# Designing a minibinder against CheD

The target is the probable chemoreceptor glutamine deamidase CheD from Bacterioplanes sanyensis.

Target sequence: MTTYTVAPGEYRVSDQSSVILKTLLGSCVAVCLYDERVHVFGMNHFLLALDKYHQQSSVSGRYGIHAMELLINAMLKRGAEKKRMKAKVFGGANVLNQIGQQHFNIGQANVEFAFDFLQQEAIPVSSHDVGGENGRTILFDGSDLGVYVRLIDGRQQAQLLVEDESQWLSRQQQQQQRQPAGTVVFWDD

Starting binder sequence: QSSSGQMPLNAKGLAKMTKEEKRAYTKFSVAFLKGLLSSDKAKEILSPEIMDWFKGRLARNEEKLKQ

This is the structural model for those sequences.
Amino acid sequence: MTTYTVAPGEYRVSDQSSVILKTLLGSCVAVCLYDERVHVFGMNHFLLALDKYHQQSSVSGRYGIHAMELLINAMLKRGAEKKRMKAKVFGGANVLNQIGQQHFNIGQANVEFAFDFLQQEAIPVSSHDVGGENGRTILFDGSDLGVYVRLIDGRQQAQLLVEDESQWLSRQQQQQQRQPAGTVVFWDD
Amino acid sequence: QSSSGQMPLNAKGLAKMTKEEKRAYTKFSVAFLKGLLSSDKAKEILSPEIMDWFKGRLARNEEKLKQ
Repeated sequence: MTTYTVAPGEYRVSDQSSVILKTLLGSCVAVCLYDERVHVFGMNHFLLALDKYHQQSSVSGRYGIHAMELLINAMLKRGAEKKRMKAKVFGGANVLNQIGQQHFNIGQANVEFAFDFLQQEAIPVSSHDVGGENGRTILFDGSDLGVYVRLIDGRQQAQLLVEDESQWLSRQQQQQQRQPAGTVVFWDD
Repeated sequence: QSSSGQMPLNAKGLAKMTKEEKRAYTKFSVAFLKGLLSSDKAKEILSPEIMDWFKGRLARNEEKLKQ
């Protein structure tokens, strides 16, 4: 059994039932895709791009849309078929608004983007746990294609998550051209 | 409702929601998107491409509510 963390802006795909994909979600969203027939599954972790603060960062301006396209294409390269893909969607907590840095719920905006993208691509959402005030740790288990969720409901842990996301957001606003190259990590047998 | 430990997420998929639950969520989505599209802060933070995406989603959800 091997566990891999999917960091913001990354995605991973596997066809190995012994693999678990893990991520920590505040206002970001994870989309978990799977094709049960060929046992191909993958997860991304994205936040809608903050284009106005990263004007020279055309990759960041498309990052949410691109993250979805990269995940789907990586699934297809492993033998998945789009008509068989199903999705599970997690995250989008209203964590940044609680510290007074946002006047709108960016977490819900990420959720609305993910749901609309999946609907337009005709990929059904089989389950979700989105929104709310709490961050999440999720495990996407390749053995059963189930997603296991733990809410972050301790006040100290919640504050640290909010501070970490706020600092990450501030770094992105200050740094043009510092977006990671859209690194693709495939899990071969 | 939430508890410690690992809990399988058995949340309803959108395709598995009742007709009334889907409609209620669509109404919520419409209200949220109208607020987002009129928010000066959202216009400041989100790219024009993303704002246009949300205009499209709002239109699609409003059309659903006419059924």

All structures and binding effects described here are computed, and only experiments could confirm them.

## The binder's third helix, second helix and opening loop

Is changing the binder's arginine 57 to valine a gain, a loss or neutral for binding? It is predicted to be a large loss. From the binder's third helix, Arg57 forms salt bridges with the target's Glu112 and Asp116 and hydrogen bonds to the Glu112 backbone. Valine is short and uncharged, so it can supply none of these bonds, which may be why the mutant has no reliably modelled position on the target. The starting design remains the parent, the best design so far.

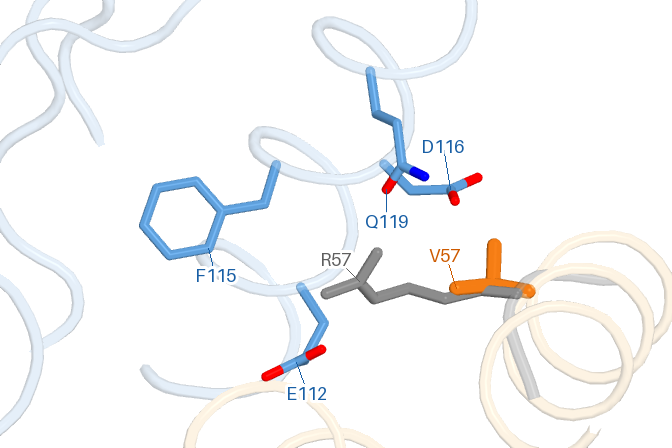
Arginine 57 to valine, overlaid on the parent's pose near the target's Glu112 and Asp116, with the old side chain gray, the new one orange and target residues blue. Dashes in these pictures mark polar contacts in a single prediction; a bond that most other predictions lack is treated as absent in the text.

Is lysine 41 to threonine, in the binder's second helix, bad news for binding? Yes, the prediction is much worse. Lys41 lies against His103 and Phe104 in a target loop, and Thr41 touches both as well, so the contacts do not explain the drop. Threonine branches close to the backbone, and such residues often suit helices less well than lysine.

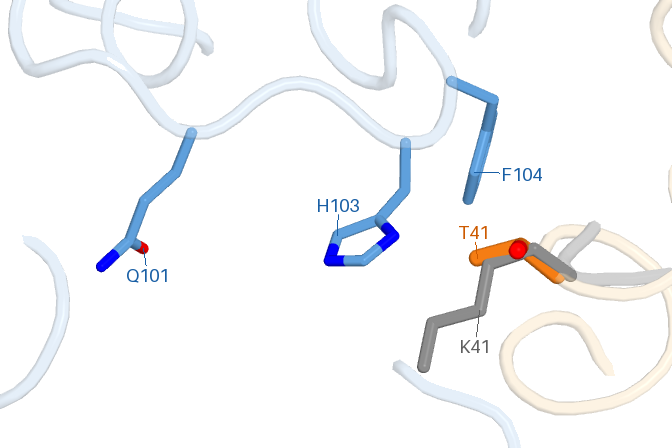
Lysine 41 to threonine, beside the target's His103 and Phe104.

Would you rate alanine 11 to glutamate, in the binder's opening loop, as positive, negative or null for affinity? Null, according to the prediction. Ala11 rests against the target's His128, whereas Glu11 only grazes the target's Gly146 and Val147. The binder's Leu9 also picks up a contact with the target's Tyr148. The loop seems able to trade one light contact for another, and the parent stays.

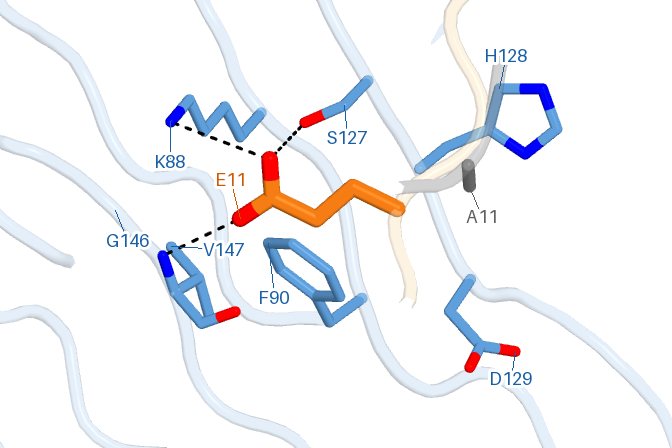
Alanine 11 to glutamate, with target residues including His128, Gly146 and Val147.

## Nonpolar side chains of the binder's third and first helices

Would you expect the binder's phenylalanine 54 to leucine to destabilise the complex? Yes, the complex is predicted to be far less stable. Phe54, in the third helix, spans the target's Leu48, Ala109, Glu112 and Phe113. Leu54 reaches only Phe113, and the binder shifts on the target. Leucine is hydrophobic too, but it appears too small to fill the space that the flat ring occupies.

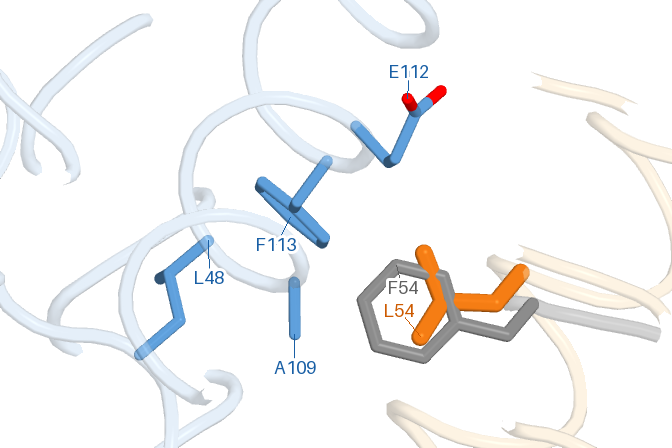
Phenylalanine 54 to leucine, among the target's Leu48, Ala109, Glu112 and Phe113.

Would one anticipate weaker binding with phenylalanine 54 to tyrosine at the same binder position? Yes, much weaker binding is predicted, and the mutant cannot be placed with confidence. Tyrosine keeps the ring but adds a hydroxyl, which needs room and a hydrogen-bonding partner. The largely nonpolar site around the target's Leu48, Ala109 and Phe113 may offer neither. Together with the leucine result, this suggests a close fit to phenylalanine.

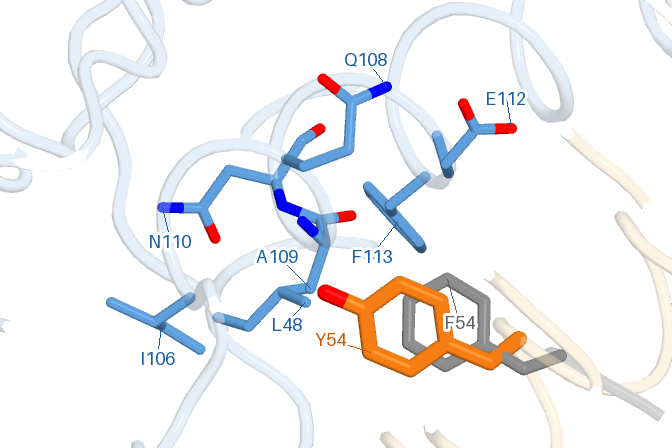
Phenylalanine 54 to tyrosine, overlaid on the parent's pose near the target's Leu48, Ala109, Glu112 and Phe113.

With phenylalanine 32 to asparagine, does the binder still hold the target as well as before? No, it is predicted to hold far less well. Phe32 projects from the first helix and covers the target's Gln108, Ala109 and Glu112, while the mutant finds no dependable binding position. A small polar amide is probably a poor replacement for a broad ring lying along the target's helix.

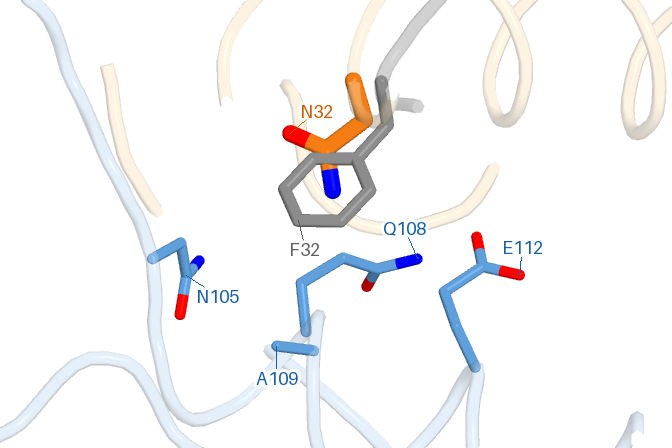
Phenylalanine 32 to asparagine, beside the target's Gln108, Ala109 and Glu112.

Is phenylalanine 28 to tyrosine, one turn earlier in the binder's first helix, a gain, a loss or neutral? It is a large predicted loss. Either ring touches the target's Gln108, but with tyrosine the binder sits differently. Its Tyr25 loses a hydrogen bond to Gln108, and its Leu33 loses contact with the target's Glu112.

The binder's Met7 now meets Gln108, and its Ile50 meets the target's Ile65 and Phe113, but these additions evidently do not compensate. The hydroxyl may nudge the binder out of a better arrangement.

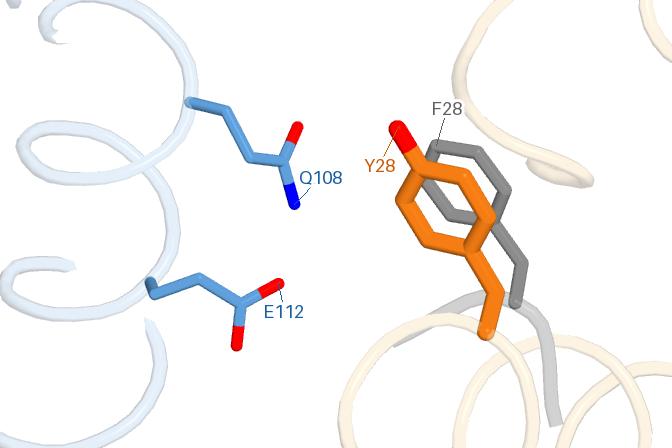
Phenylalanine 28 to tyrosine, near the target's Gln108 and Glu112.

Is the binder's leucine 33 to aspartate bad news for binding? Yes, the predicted penalty is large, and the mutant's placement is uncertain. Leu33, also in the first helix, leans on the target's Glu112. Aspartate would bring a negative charge next to that acidic residue and is also a poorer helix former. Either effect could contribute.

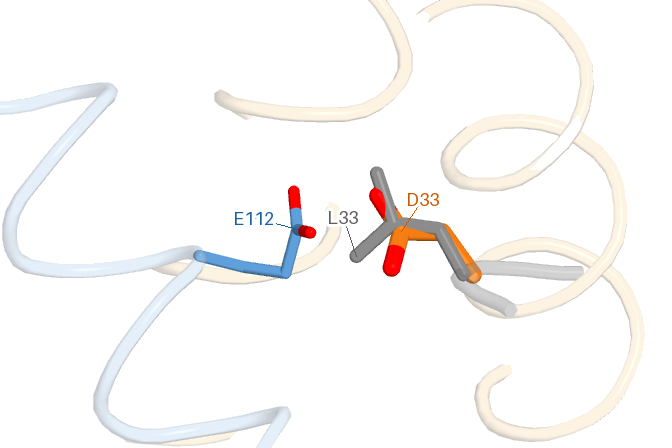
Leucine 33 to aspartate, overlaid on the parent's pose next to the target's Glu112.

## Charged side chains of the third helix and the binder's N-terminus

Would you rate the binder's arginine 57 to lysine as positive, negative or null for affinity? Positive, in the prediction, and this mutant becomes the parent. Lys57 keeps the salt bridge to the target's Glu112 and the hydrogen bond to its backbone. It still touches the target's Asp116, though without arginine's salt bridge there.

Elsewhere, the binder's Leu14 gains contact with the target's Val125. The binder's Tyr25 loses its hydrogen bond to Gln108, its Leu33 leaves Glu112, and its Arg60 leaves Gln120. These changes do not readily explain the improvement, although the first two losses, also seen with Tyr28, are evidently tolerable. Set beside valine, lysine suggests that position 57 needs a long, positive side chain that reaches Glu112.

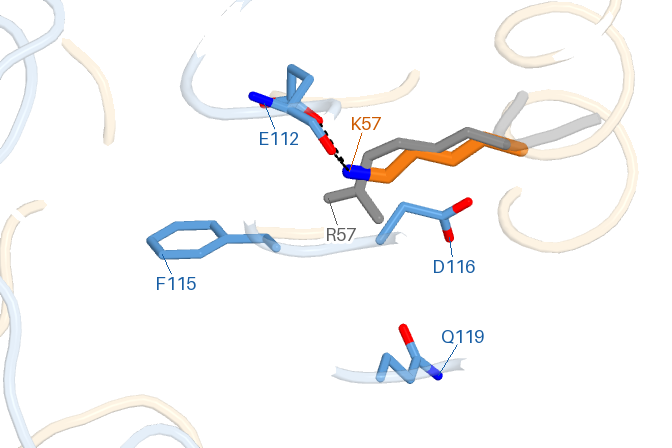
Arginine 57 to lysine, beside the target's Glu112 and Asp116.

Would you expect glutamine 1 to histidine, at the start of the binder's opening loop, to destabilise the complex? No, predicted stability is about the same. Neither residue makes a lasting contact with the target, so the exchange probably has little to act on. The Lys57 parent is kept.

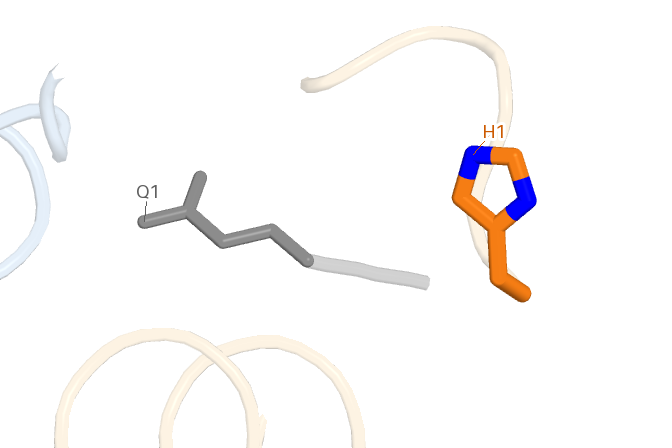
Glutamine 1 to histidine, with the parent overlaid on the mutant's pose and no target residue close enough to draw.

Would one anticipate weaker binding from the binder's glutamate 63 to alanine? No, comparable binding is predicted, and the parent is unchanged. Position 63 lies in the third helix, but neither side chain engages the target consistently. Alanine suits helices, and the lost charge seems to matter little.

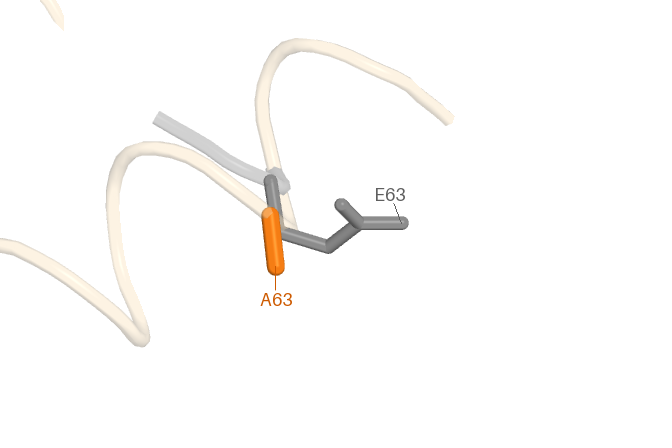
Glutamate 63 to alanine, with no target residue near enough to be shown.

Does the binder hold on as well with arginine 60 to methionine? No, its predicted hold is much weaker. Arg60, in the third helix, forms a salt bridge with the target's Asp116, whereas Met60 has no stable target contact. The binder's Trp53 newly touches the target's Gln120, which does not rescue the mutant. Methionine has length but no charge, and the charge may matter particularly now that position 57 no longer forms a salt bridge with Asp116.

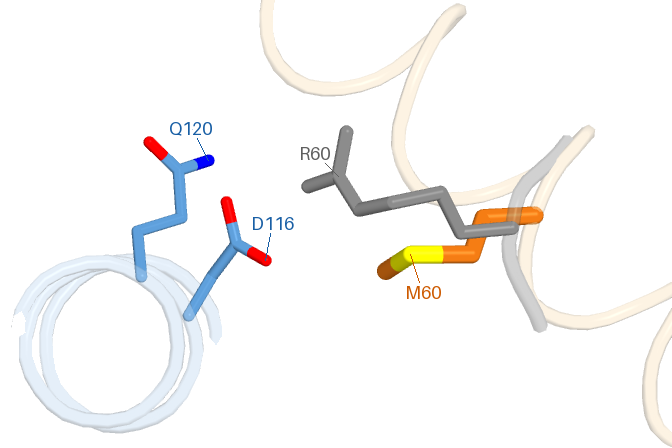
Arginine 60 to methionine, near the target's Asp116 and Gln120.

Is the binder's glutamine 1 to asparagine a gain, a loss or neutral for binding? It is predicted to be neutral, and the parent stays. The shorter amide, like glutamine and histidine, makes no persistent target contact. This loop position appears indifferent among these polar residues.

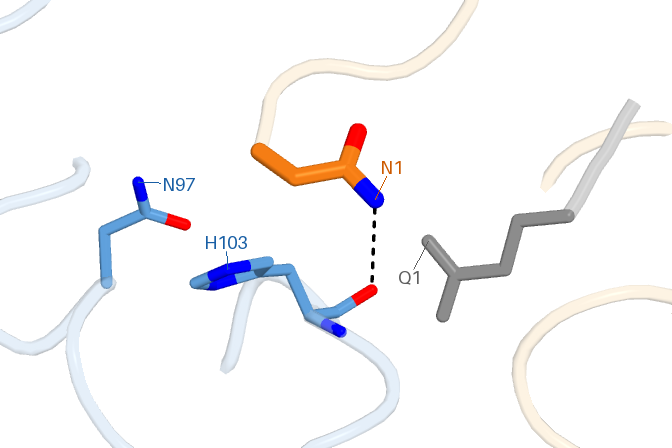
Glutamine 1 to asparagine, with the parent overlaid on the mutant's pose and the target's Asn97 and His103 drawn.

## Side chains facing the target's Phe104, Phe113 and Leu48

Is the binder's lysine 41 to isoleucine bad news for binding? Yes, predicted binding falls sharply. In this parent, Lys41 touches the target's Phe104, and so does Ile41, so again the contacts leave the drop unexplained. Isoleucine and threonine differ in polarity, but both are uncharged and branch near the backbone. The second helix may need lysine's charge, its flexible unbranched chain, or both.

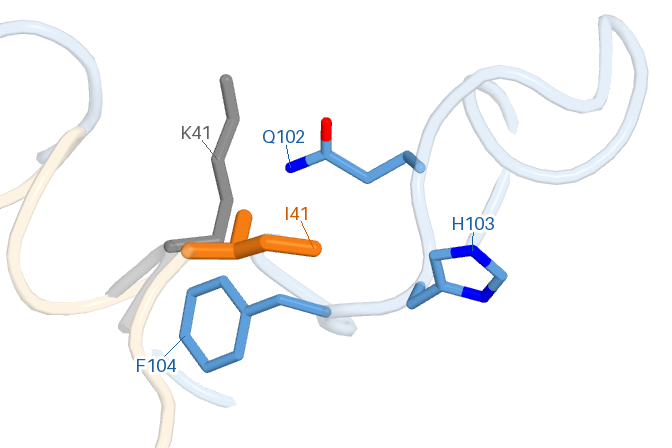
Lysine 41 to isoleucine, beside the target's His103 and Phe104.

Would you rate the binder's phenylalanine 54 to serine as positive, negative or null for affinity? Strongly negative, by prediction, with no trustworthy model of the bound mutant. Serine is too small to cover the target's Leu48, Ala109, Glu112 and Phe113 as the ring does. Along with leucine and tyrosine, it suggests that this site demands both the right size and a nonpolar surface.

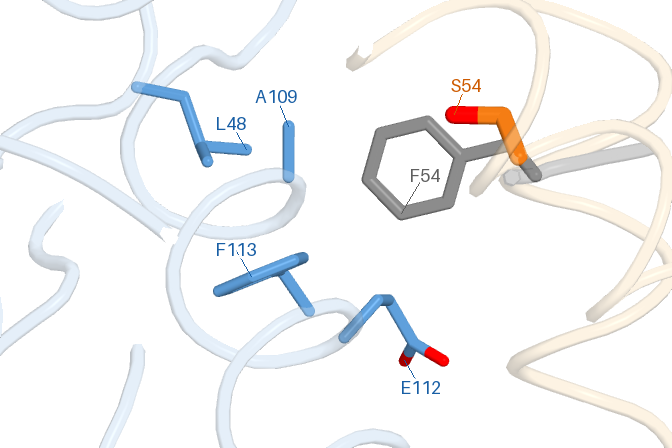
Phenylalanine 54 to serine, overlaid on the parent's pose among the target's Leu48, Ala109, Glu112 and Phe113.

Would you expect the binder's tryptophan 53 to histidine to destabilise the complex? Yes, severe destabilisation is predicted, and where the mutant would sit is unclear. From the third helix, Trp53 lies against the target's Ile65, Phe113, Asp116 and Phe117 and hydrogen bonds to Asp116. Histidine can also donate a hydrogen bond, but its smaller, more polar ring probably cannot cover the same hydrophobic surface.

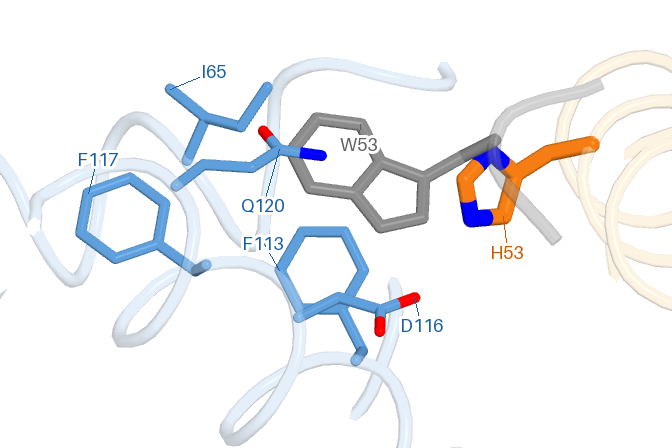
Tryptophan 53 to histidine, among the target's Ile65, Phe113, Asp116 and Phe117.

Would one anticipate weaker binding with the binder's isoleucine 50 to glutamine? Yes, far weaker binding is predicted, and the mutant has no convincing docked arrangement. Ile50, early in the third helix, contacts the target's Leu48 and Asp51. A polar amide is likely a poor partner for Leu48, which the binder's Leu46 and Phe54 also help to cover.

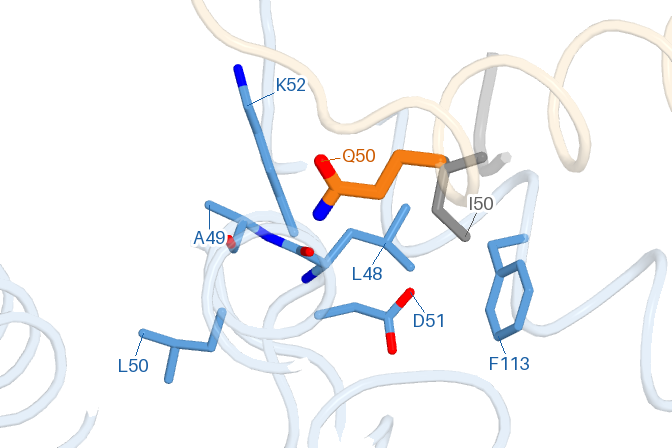
Isoleucine 50 to glutamine, overlaid on the parent's pose near the target's Leu48 and Asp51.

## The binder's opening loop

With serine 2 to isoleucine, does the binder still hold the target as well as before? Yes, it is predicted to hold better, and the substitution is carried forward. Neither Ser2 nor Ile2 keeps a contact with the target. Further along the loop, however, the binder's Asn10 now meets the target's Asp129 and hydrogen bonds to the backbone of its Val130. Isoleucine may act indirectly by changing how the loop lies, though the contacts do not show how.

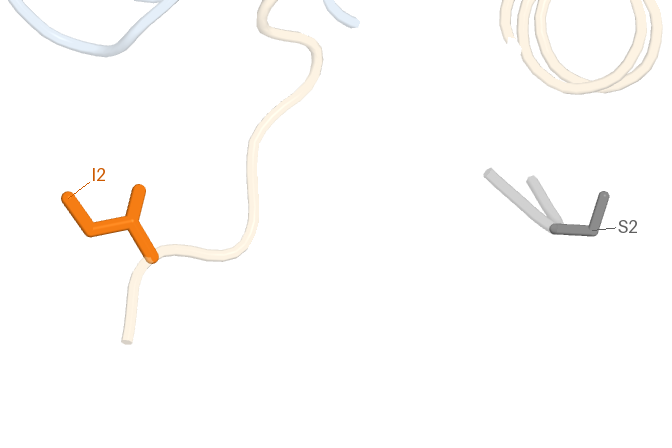
Serine 2 to isoleucine, with the parent overlaid on the mutant's pose and no target residue within drawing range.

## The complex as a whole

The best design combines arginine 57 to lysine with serine 2 to isoleucine. It is predicted to bind far better than the starting design, and its interface is modelled with confidence.

Final binder sequence: QISSGQMPLNAKGLAKMTKEEKRAYTKFSVAFLKGLLSSDKAKEILSPEIMDWFKGKLARNEEKLKQ

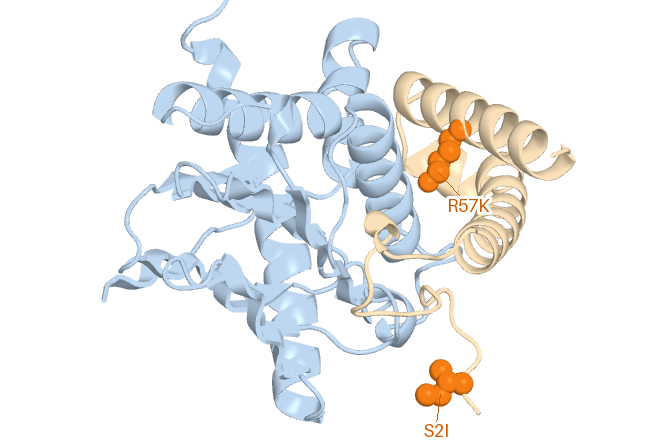
The whole final complex, with the target pale blue, the binder pale orange and the side chains that differ from the start as orange spheres.

The predictions favor a hydrophobic centre on the binder. Phe54 covers the target's Leu48, Ala109 and Phe113, Trp53 covers Ile65, Phe113 and Phe117, and Ile50 meets Leu48. The binder's Phe28 and Phe32 add nonpolar rings along the target's helix around Gln108.

Beside this centre, the predictions favor long, positive binder side chains: lysine at 57 for the target's Glu112 and arginine at 60 for its Asp116. They also favor keeping the binder's Lys41 near the target's Phe104, for less certain reasons.

In the final model, the binder's opening loop hydrogen bonds along the target's stretch from Val125 to Val130. Isoleucine is favored at position 2, apparently indirectly, while positions 1, 11 and 63 tolerate the substitutions tried.

The predictions argue against smaller or more polar residues in the hydrophobic centre, even a single added hydroxyl at binder position 28 or 54. They also disfavor aspartate at 33 near the target's Glu112, threonine or isoleucine at 41, and loss of the positive charge at 57 or 60.